How can a small helical binder grip a surface where greasy side chains lie among charged ones? This site on a (2Fe-2S)-binding protein from an unclassified Meiothermus mixes leucine, valine and tyrosine with lysine, arginine and glutamate, so a partner must cover the nonpolar groups without stranding the charges.

Target sequence: MTPPLACRSNHALGKPVKLVTVKSLLTYEALARLEPGDSFFFCPAAGCEVVYYSSRQAFTTDDLRVKVYPKDPSGEVPLCYCFGWTRAKLEEQIKSGFVHAVQDIRAHIQAKRCACELRNPQGACCLGNVEAYIRQRGEA

Starting minibinder, two helices joined by a loop: SEEEEEEEEEERIRRAFDRELDELIEKLVEENGGNLSSEKVEEKIDKFVRKVKAMKARRRRRQ

In silico complex, binder last:
Amino acid sequence: MTPPLACRSNHALGKPVKLVTVKSLLTYEALARLEPGDSFFFCPAAGCEVVYYSSRQAFTTDDLRVKVYPKDPSGEVPLCYCFGWTRAKLEEQIKSGFVHAVQDIRAHIQAKRCACELRNPQGACCLGNVEAYIRQRGEA
Amino acid sequence: SEEEEEEEEEERIRRAFDRELDELIEKLVEENGGNLSSEKVEEKIDKFVRKVKAMKARRRRRQ
Repeated sequence: MTPPLACRSNHALGKPVKLVTVKSLLTYEALARLEPGDSFFFCPAAGCEVVYYSSRQAFTTDDLRVKVYPKDPSGEVPLCYCFGWTRAKLEEQIKSGFVHAVQDIRAHIQAKRCACELRNPQGACCLGNVEAYIRQRGEA
Repeated sequence: SEEEEEEEEEERIRRAFDRELDELIEKLVEENGGNLSSEKVEEKIDKFVRKVKAMKARRRRRQ
């Protein structure tokens, strides 16, 4: 396992991301520039345009074919890409007092419908994003 | 203008690429039951990437 590298732009530690994830989410133009021999990291910083980077390369939000949580603050950007959970959808449930997002996502995962390695820019299960969002909103 | 026509053509290519990749991902999910970290899945994505790079190289030579 390659140790984490700090993001070149903001020095925050990135999270390792599989090359298959990067290959699945880069635009047609960006994919042509990809050096597949590198180890890549996801930059988690919201104020930073860098999404993926290695020791030699960086790809920004313009280089991905989807809008990237947490980079884009829009309510329409998914926290869960596979099952369409956006900030806006989560806020509707939180406002109603009946939050079922986590249960619904778990049911889909049990039915083996999750494609997070290929659809989530972070390359990881989206449940963590949703759970963290709900917790943060409960603490506010 | 020629610049607008080129941008529209690149956008059409980008949309076609996105459709093809999304279809491949859907097929991989169906075939693998949500287990998308396997070497077989990585190989199929790699094959698609090589196809795209070859097509892009051919387009540049024709321009």

Nothing here was measured in a lab: both the structures and the effects come from computation. All changes are to the binder, and each variant is compared with the working design, the best so far.

What do E10A, G34D and R59N do together?

Prediction: Binding is about the same. E10A, in helix 1, removes a like charge near target E29, while loop residue 34 trades a backbone hydrogen bond to target K112 for packing against it. Position 59 has no steady contact either way. The starting design stays.

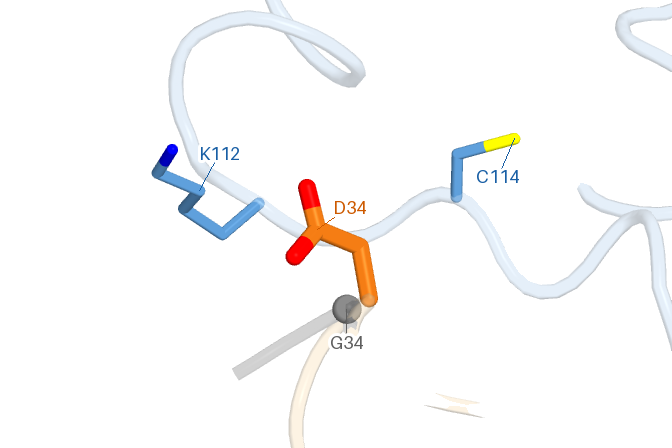
G34D beside target K112 and C114, with old side chains gray, new ones orange and target residues blue. In every panel, a dashed line is a polar contact in that particular model; some don't hold up in repeat predictions, and the text doesn't count them.

How does a variant with V29H, S37Y and K56T fare?

Prediction: There is no appreciable difference. H29 adds hydrogen bonds to the backbone of target K112 and C114, Y37 rests on target E117, and residue 56 moves from target Y28 to A32. The added contacts bring no net benefit, and nothing is kept.

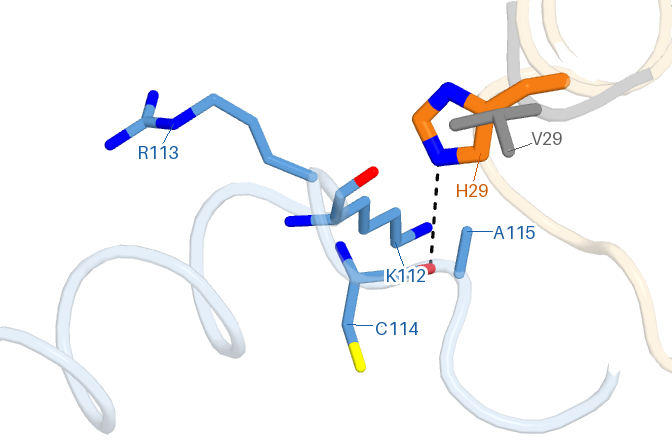
V29H with target K112, R113, C114 and A115.

What follows from I13F, F17W and V49L?

Prediction: The variant binds worse. Binder F17 lies against target Y28 and L31, but tryptophan holds neither, perhaps because its larger ring fits poorly. F13 still meets target Y28, and residue 49 shifts from target L31 to K23.

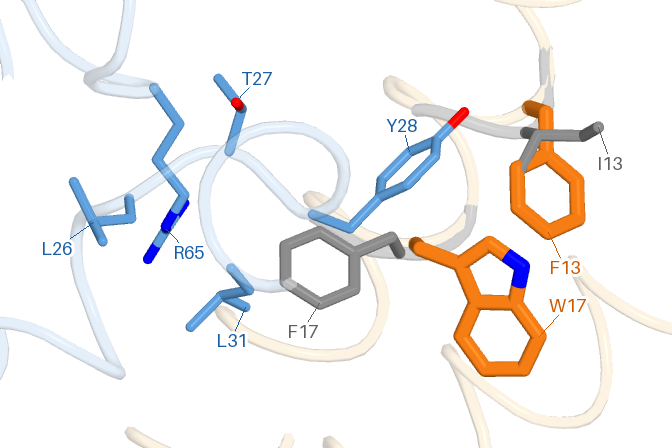
F17W and I13F with target L26, T27, Y28, L31 and R65.

What about V41I, K56G and R59W?

Prediction: Binding is essentially unchanged. In helix 2, the longer I41 reaches target V20 and L118, but binder I45 and L36 lose their respective contacts with those residues. G56 gives up target Y28, and W59 finds no steady partner.

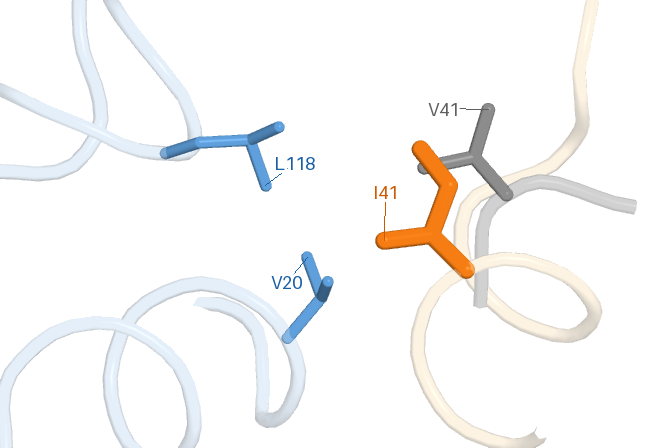
V41I with target V20 and L118.

How do D18N, I45W and V49I affect the complex?

Prediction: They destabilize it. Neutral N18 cannot keep the aspartate's salt bridge to target R65, a plausible cost. W45 spreads across target V20, K23 and S24, and I49 adds K23, yet binder F17 loses target L31.

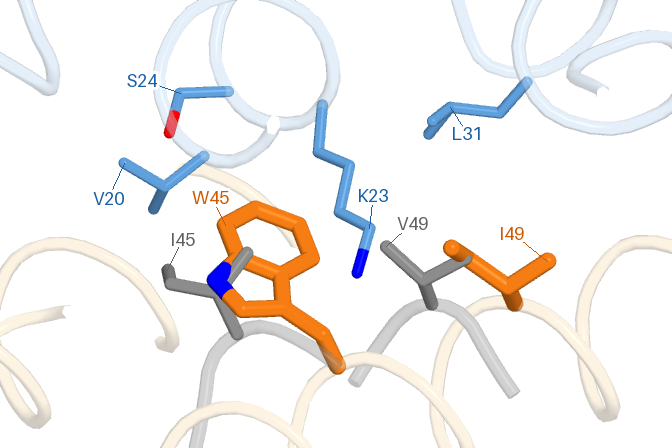
I45W and V49I with target V20, K23, S24 and L31.

What happens with L21D, V49D and V52F?

Prediction: The loss is large, and no reliable binding arrangement emerges. Binder L21 and V49 ordinarily lie against target S24 and R65, and L31, respectively, so aspartates may bury charge at a high price. F52 could also crowd target Y28.

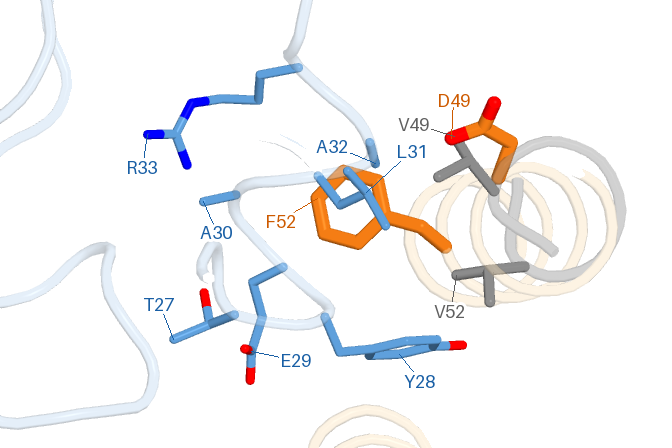
V49D and V52F laid onto the earlier design's pose, beside target residues T27 to R33.

Where do E6L, R14S and V29I lead?

Prediction: This variant binds better. The small S14 sits against target Y28, giving up arginine's salt bridge to target E29, and binder D18 gains a hydrogen bond to the Y28 backbone. I29 extends from target A115 to R119, while L6 has no steady contact. A closer fit may explain the gain, though no single change can be credited. All three enter the working design.

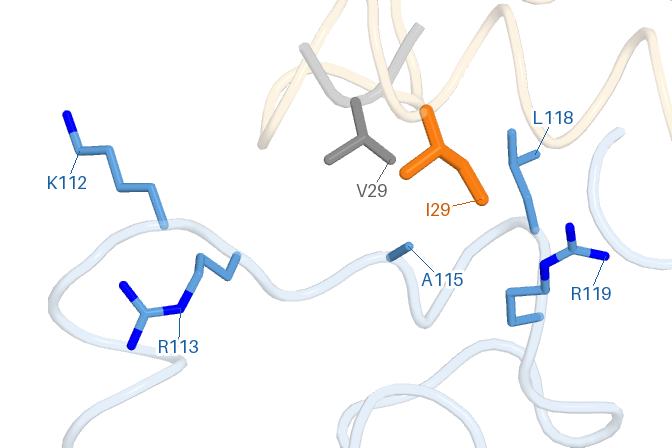
V29I with target K112, R113, A115, L118 and R119.

What is the effect of G34D, E42H and I45L?

Prediction: They stabilize the complex. L45 covers target V20 as well as K23, H42 keeps the V20 contact without a negative charge, and D34 settles against target K112. Binder L36 and S37 also engage target E117, suggesting a better seated loop. All three are carried forward.

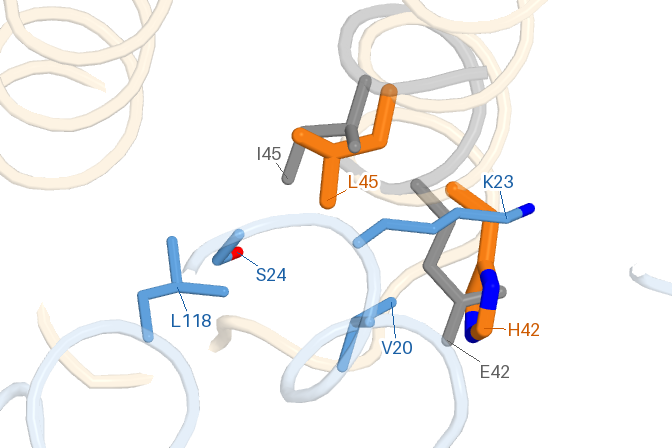
I45L and E42H with target V20, K23, S24 and L118.

How does the working design respond to F17L, D22S and I25V?

Prediction: It binds worse. S22 offers target R65 a hydrogen bond in place of a salt bridge. L17 still touches target Y28, but binder I13 no longer does. V25 retains target S24 and L118.

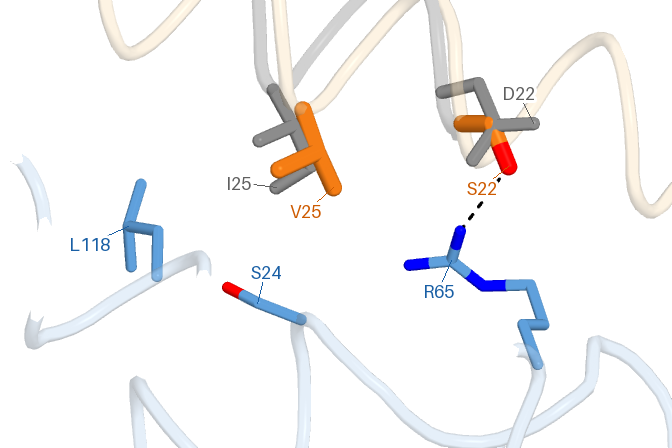
I25V and D22S with target S24, R65 and L118.

And if F17L and I25V come with H42E?

Prediction: The result is a loss, although E42 forms a salt bridge with target K23. Binder I13 again leaves target Y28, as does M55. With D22 intact this time, suspicion falls on the two shared changes.

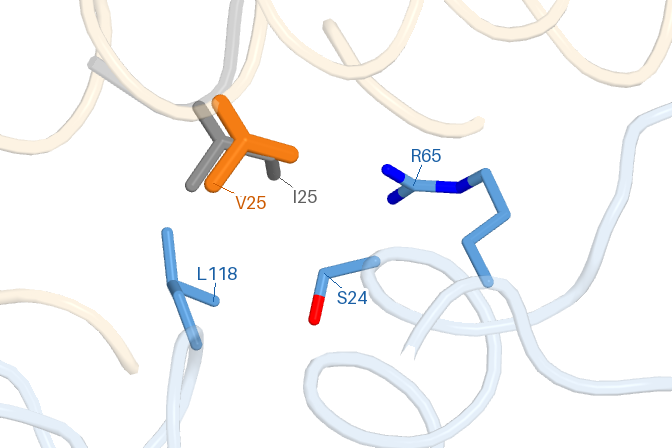
I25V with target S24, R65 and L118.

What comes of E26D, L36M and D46F?

Prediction: The complex is strongly destabilized. D26 preserves the salt bridge to target R119. However, M36 keeps only target L118, where leucine also covers A115 and E117, and F46 forfeits the salt bridge to target K23. Either could weaken the grip.

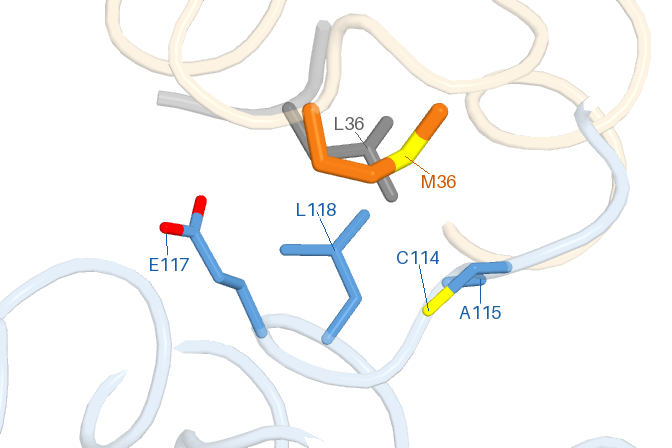
L36M with target C114, A115, E117 and L118.

What do E3Q, I25V and R59F bring?

Prediction: They bring a gain and join the working design. V25 holds the same target residues as isoleucine, Q3 has no steady contact, and F59 only grazes target Y28, so their own contacts explain little. Elsewhere, binder E10 now hydrogen-bonds to target Y28 and I29 reaches target L118. Since I25V is tolerated here, F17L becomes the likelier culprit in the two variants that pair them.

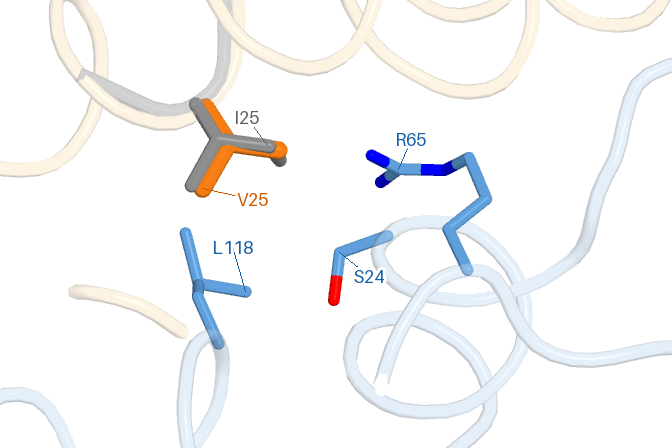
I25V beside target S24, R65 and L118.

How do V25I, L45I and F48H compare?

Prediction: Binding stays about level, and the working design stands. Residue 25 keeps its partners, I45 exchanges target V20 for L118, and the more polar H48 only brushes target L31, which phenylalanine lies against. These positions seem to allow some latitude.

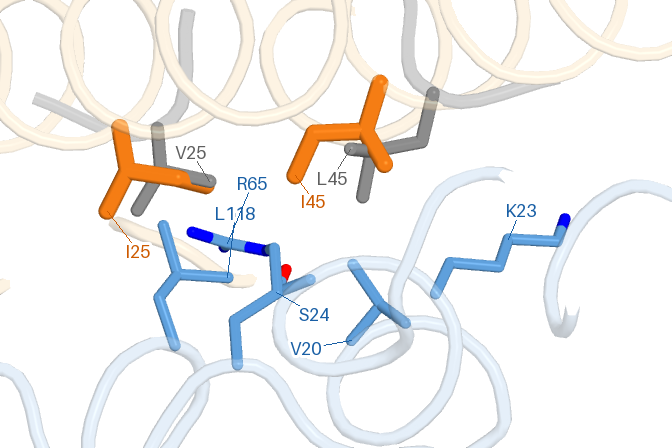
L45I and V25I with target V20, K23, S24, R65 and L118.

What results from V41F, V52L and K56I?

Prediction: The variant binds far worse, with no dependable pose. In the working design, V52 nestles among target Y28, L31 and A32, where leucine may not fit. Isoleucine cannot replace the salt bridge from binder K56 to target E29, and F41 adds bulk near target V20.

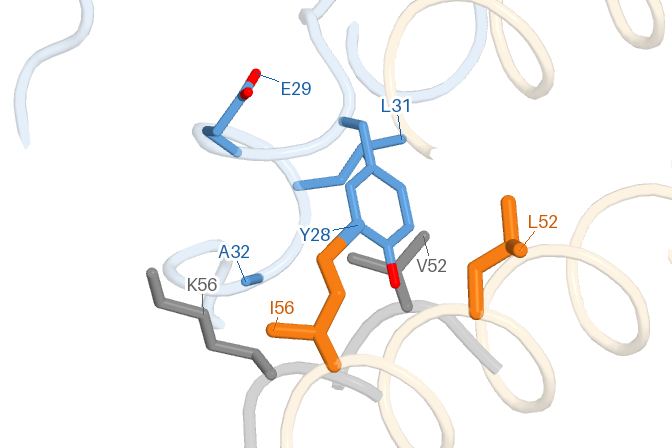
V52L and K56I with target Y28, E29, L31 and A32.

What would L21I, E26Q and L28N do?

Prediction: They cause a large loss, and the binder shifts position. Q26 loses the salt bridge to target R119, and N28 drops a faint contact with target L118. I21 still meets target R65, but binder E10 and D18 lose their earlier hydrogen bonds to target Y28, so the disturbance reaches well along helix 1.

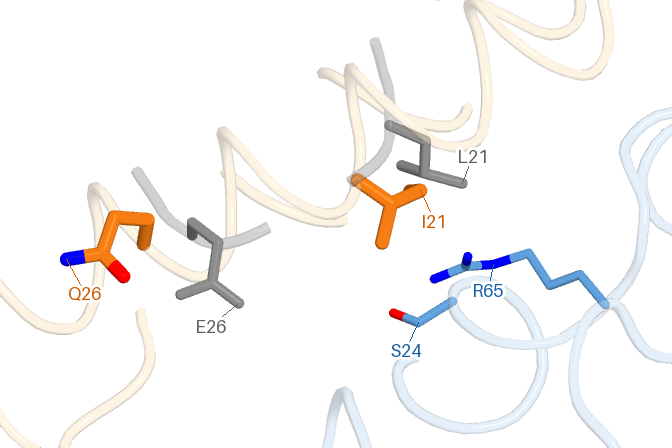
L21I and E26Q with target S24 and R65, the old binder laid onto the new pose.

How does the complex take S14W, F17I and F48V?

Prediction: It is much less stable. W14 lies across target Y28 and E29 and may displace binder E10, which loses its hold on Y28. I17 still touches target Y28 but lacks a ring, and V48 no longer reaches target L31.

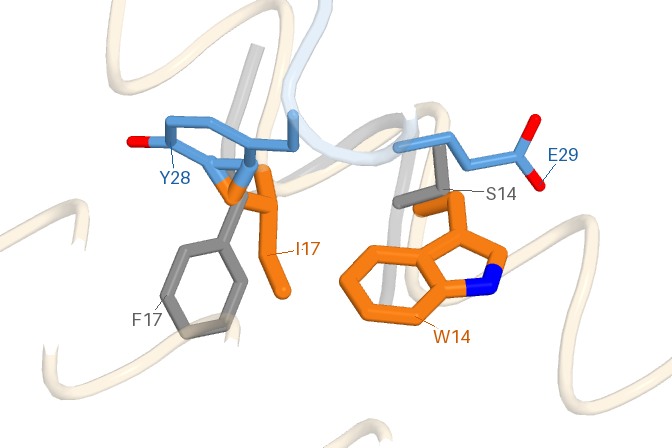
S14W and F17I with target Y28 and E29.

What happens with D18I, V49Y and V52M?

Prediction: Binding is far worse, and no trustworthy pose is found. Isoleucine lacks the carboxylate with which binder D18 can hydrogen-bond to the backbone of target Y28. Y49 and M52 may also overfill the spaces beside target K23 and L31.

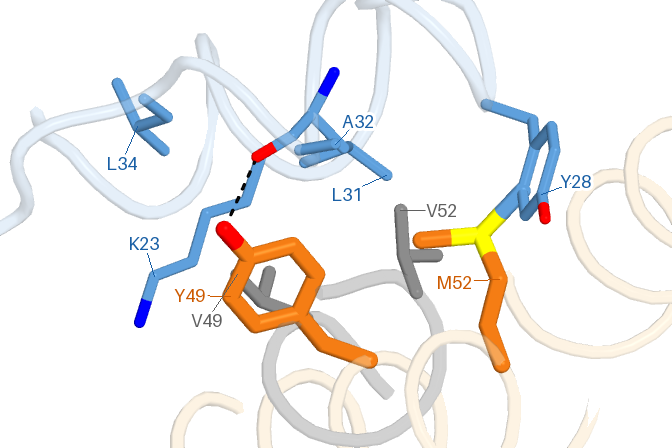
V52M and V49Y with target K23, Y28, L31, A32 and L34.

The best design overall carries E3Q, E6L, R14S, I25V, V29I, G34D, E42H, I45L and R59F. It is predicted to bind far better than the start, with a confidently modelled interface.

Final sequence: SEQEELEEEEERISRAFDRELDELVEKLIEENGDNLSSEKVHEKLDKFVRKVKAMKARFRRRQ

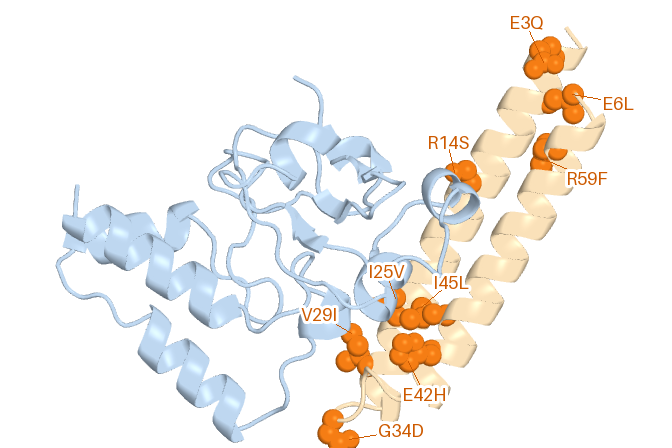
The whole final complex, with the target pale blue, the binder pale orange and side chains that differ from the start as orange spheres.

What does this target want from a binder? Because the changes come in groups, each preference is an inference. The predictions favor enclosing target Y28 with both helices: phenylalanine at binder position 17, a small residue at 14, valine at 52, and hydrogen bonds from E10 and D18. They also favor aliphatic side chains at 21, 25, 29, 36, 45 and 49, covering target V20, A115 and L118 and the nearby stems of K23 and R65. Acidic binder residues at 18 and 22 suit target R65, as those at 26 and 46 suit R119 and K23.

The predictions argue against neutralizing those acids, placing charge at 21 or 49, replacing F17, or enlarging V49 or V52. Extra contacts alone are no guide, since the modelled gains come with modest changes at the interface that appear to let neighboring residues fit better.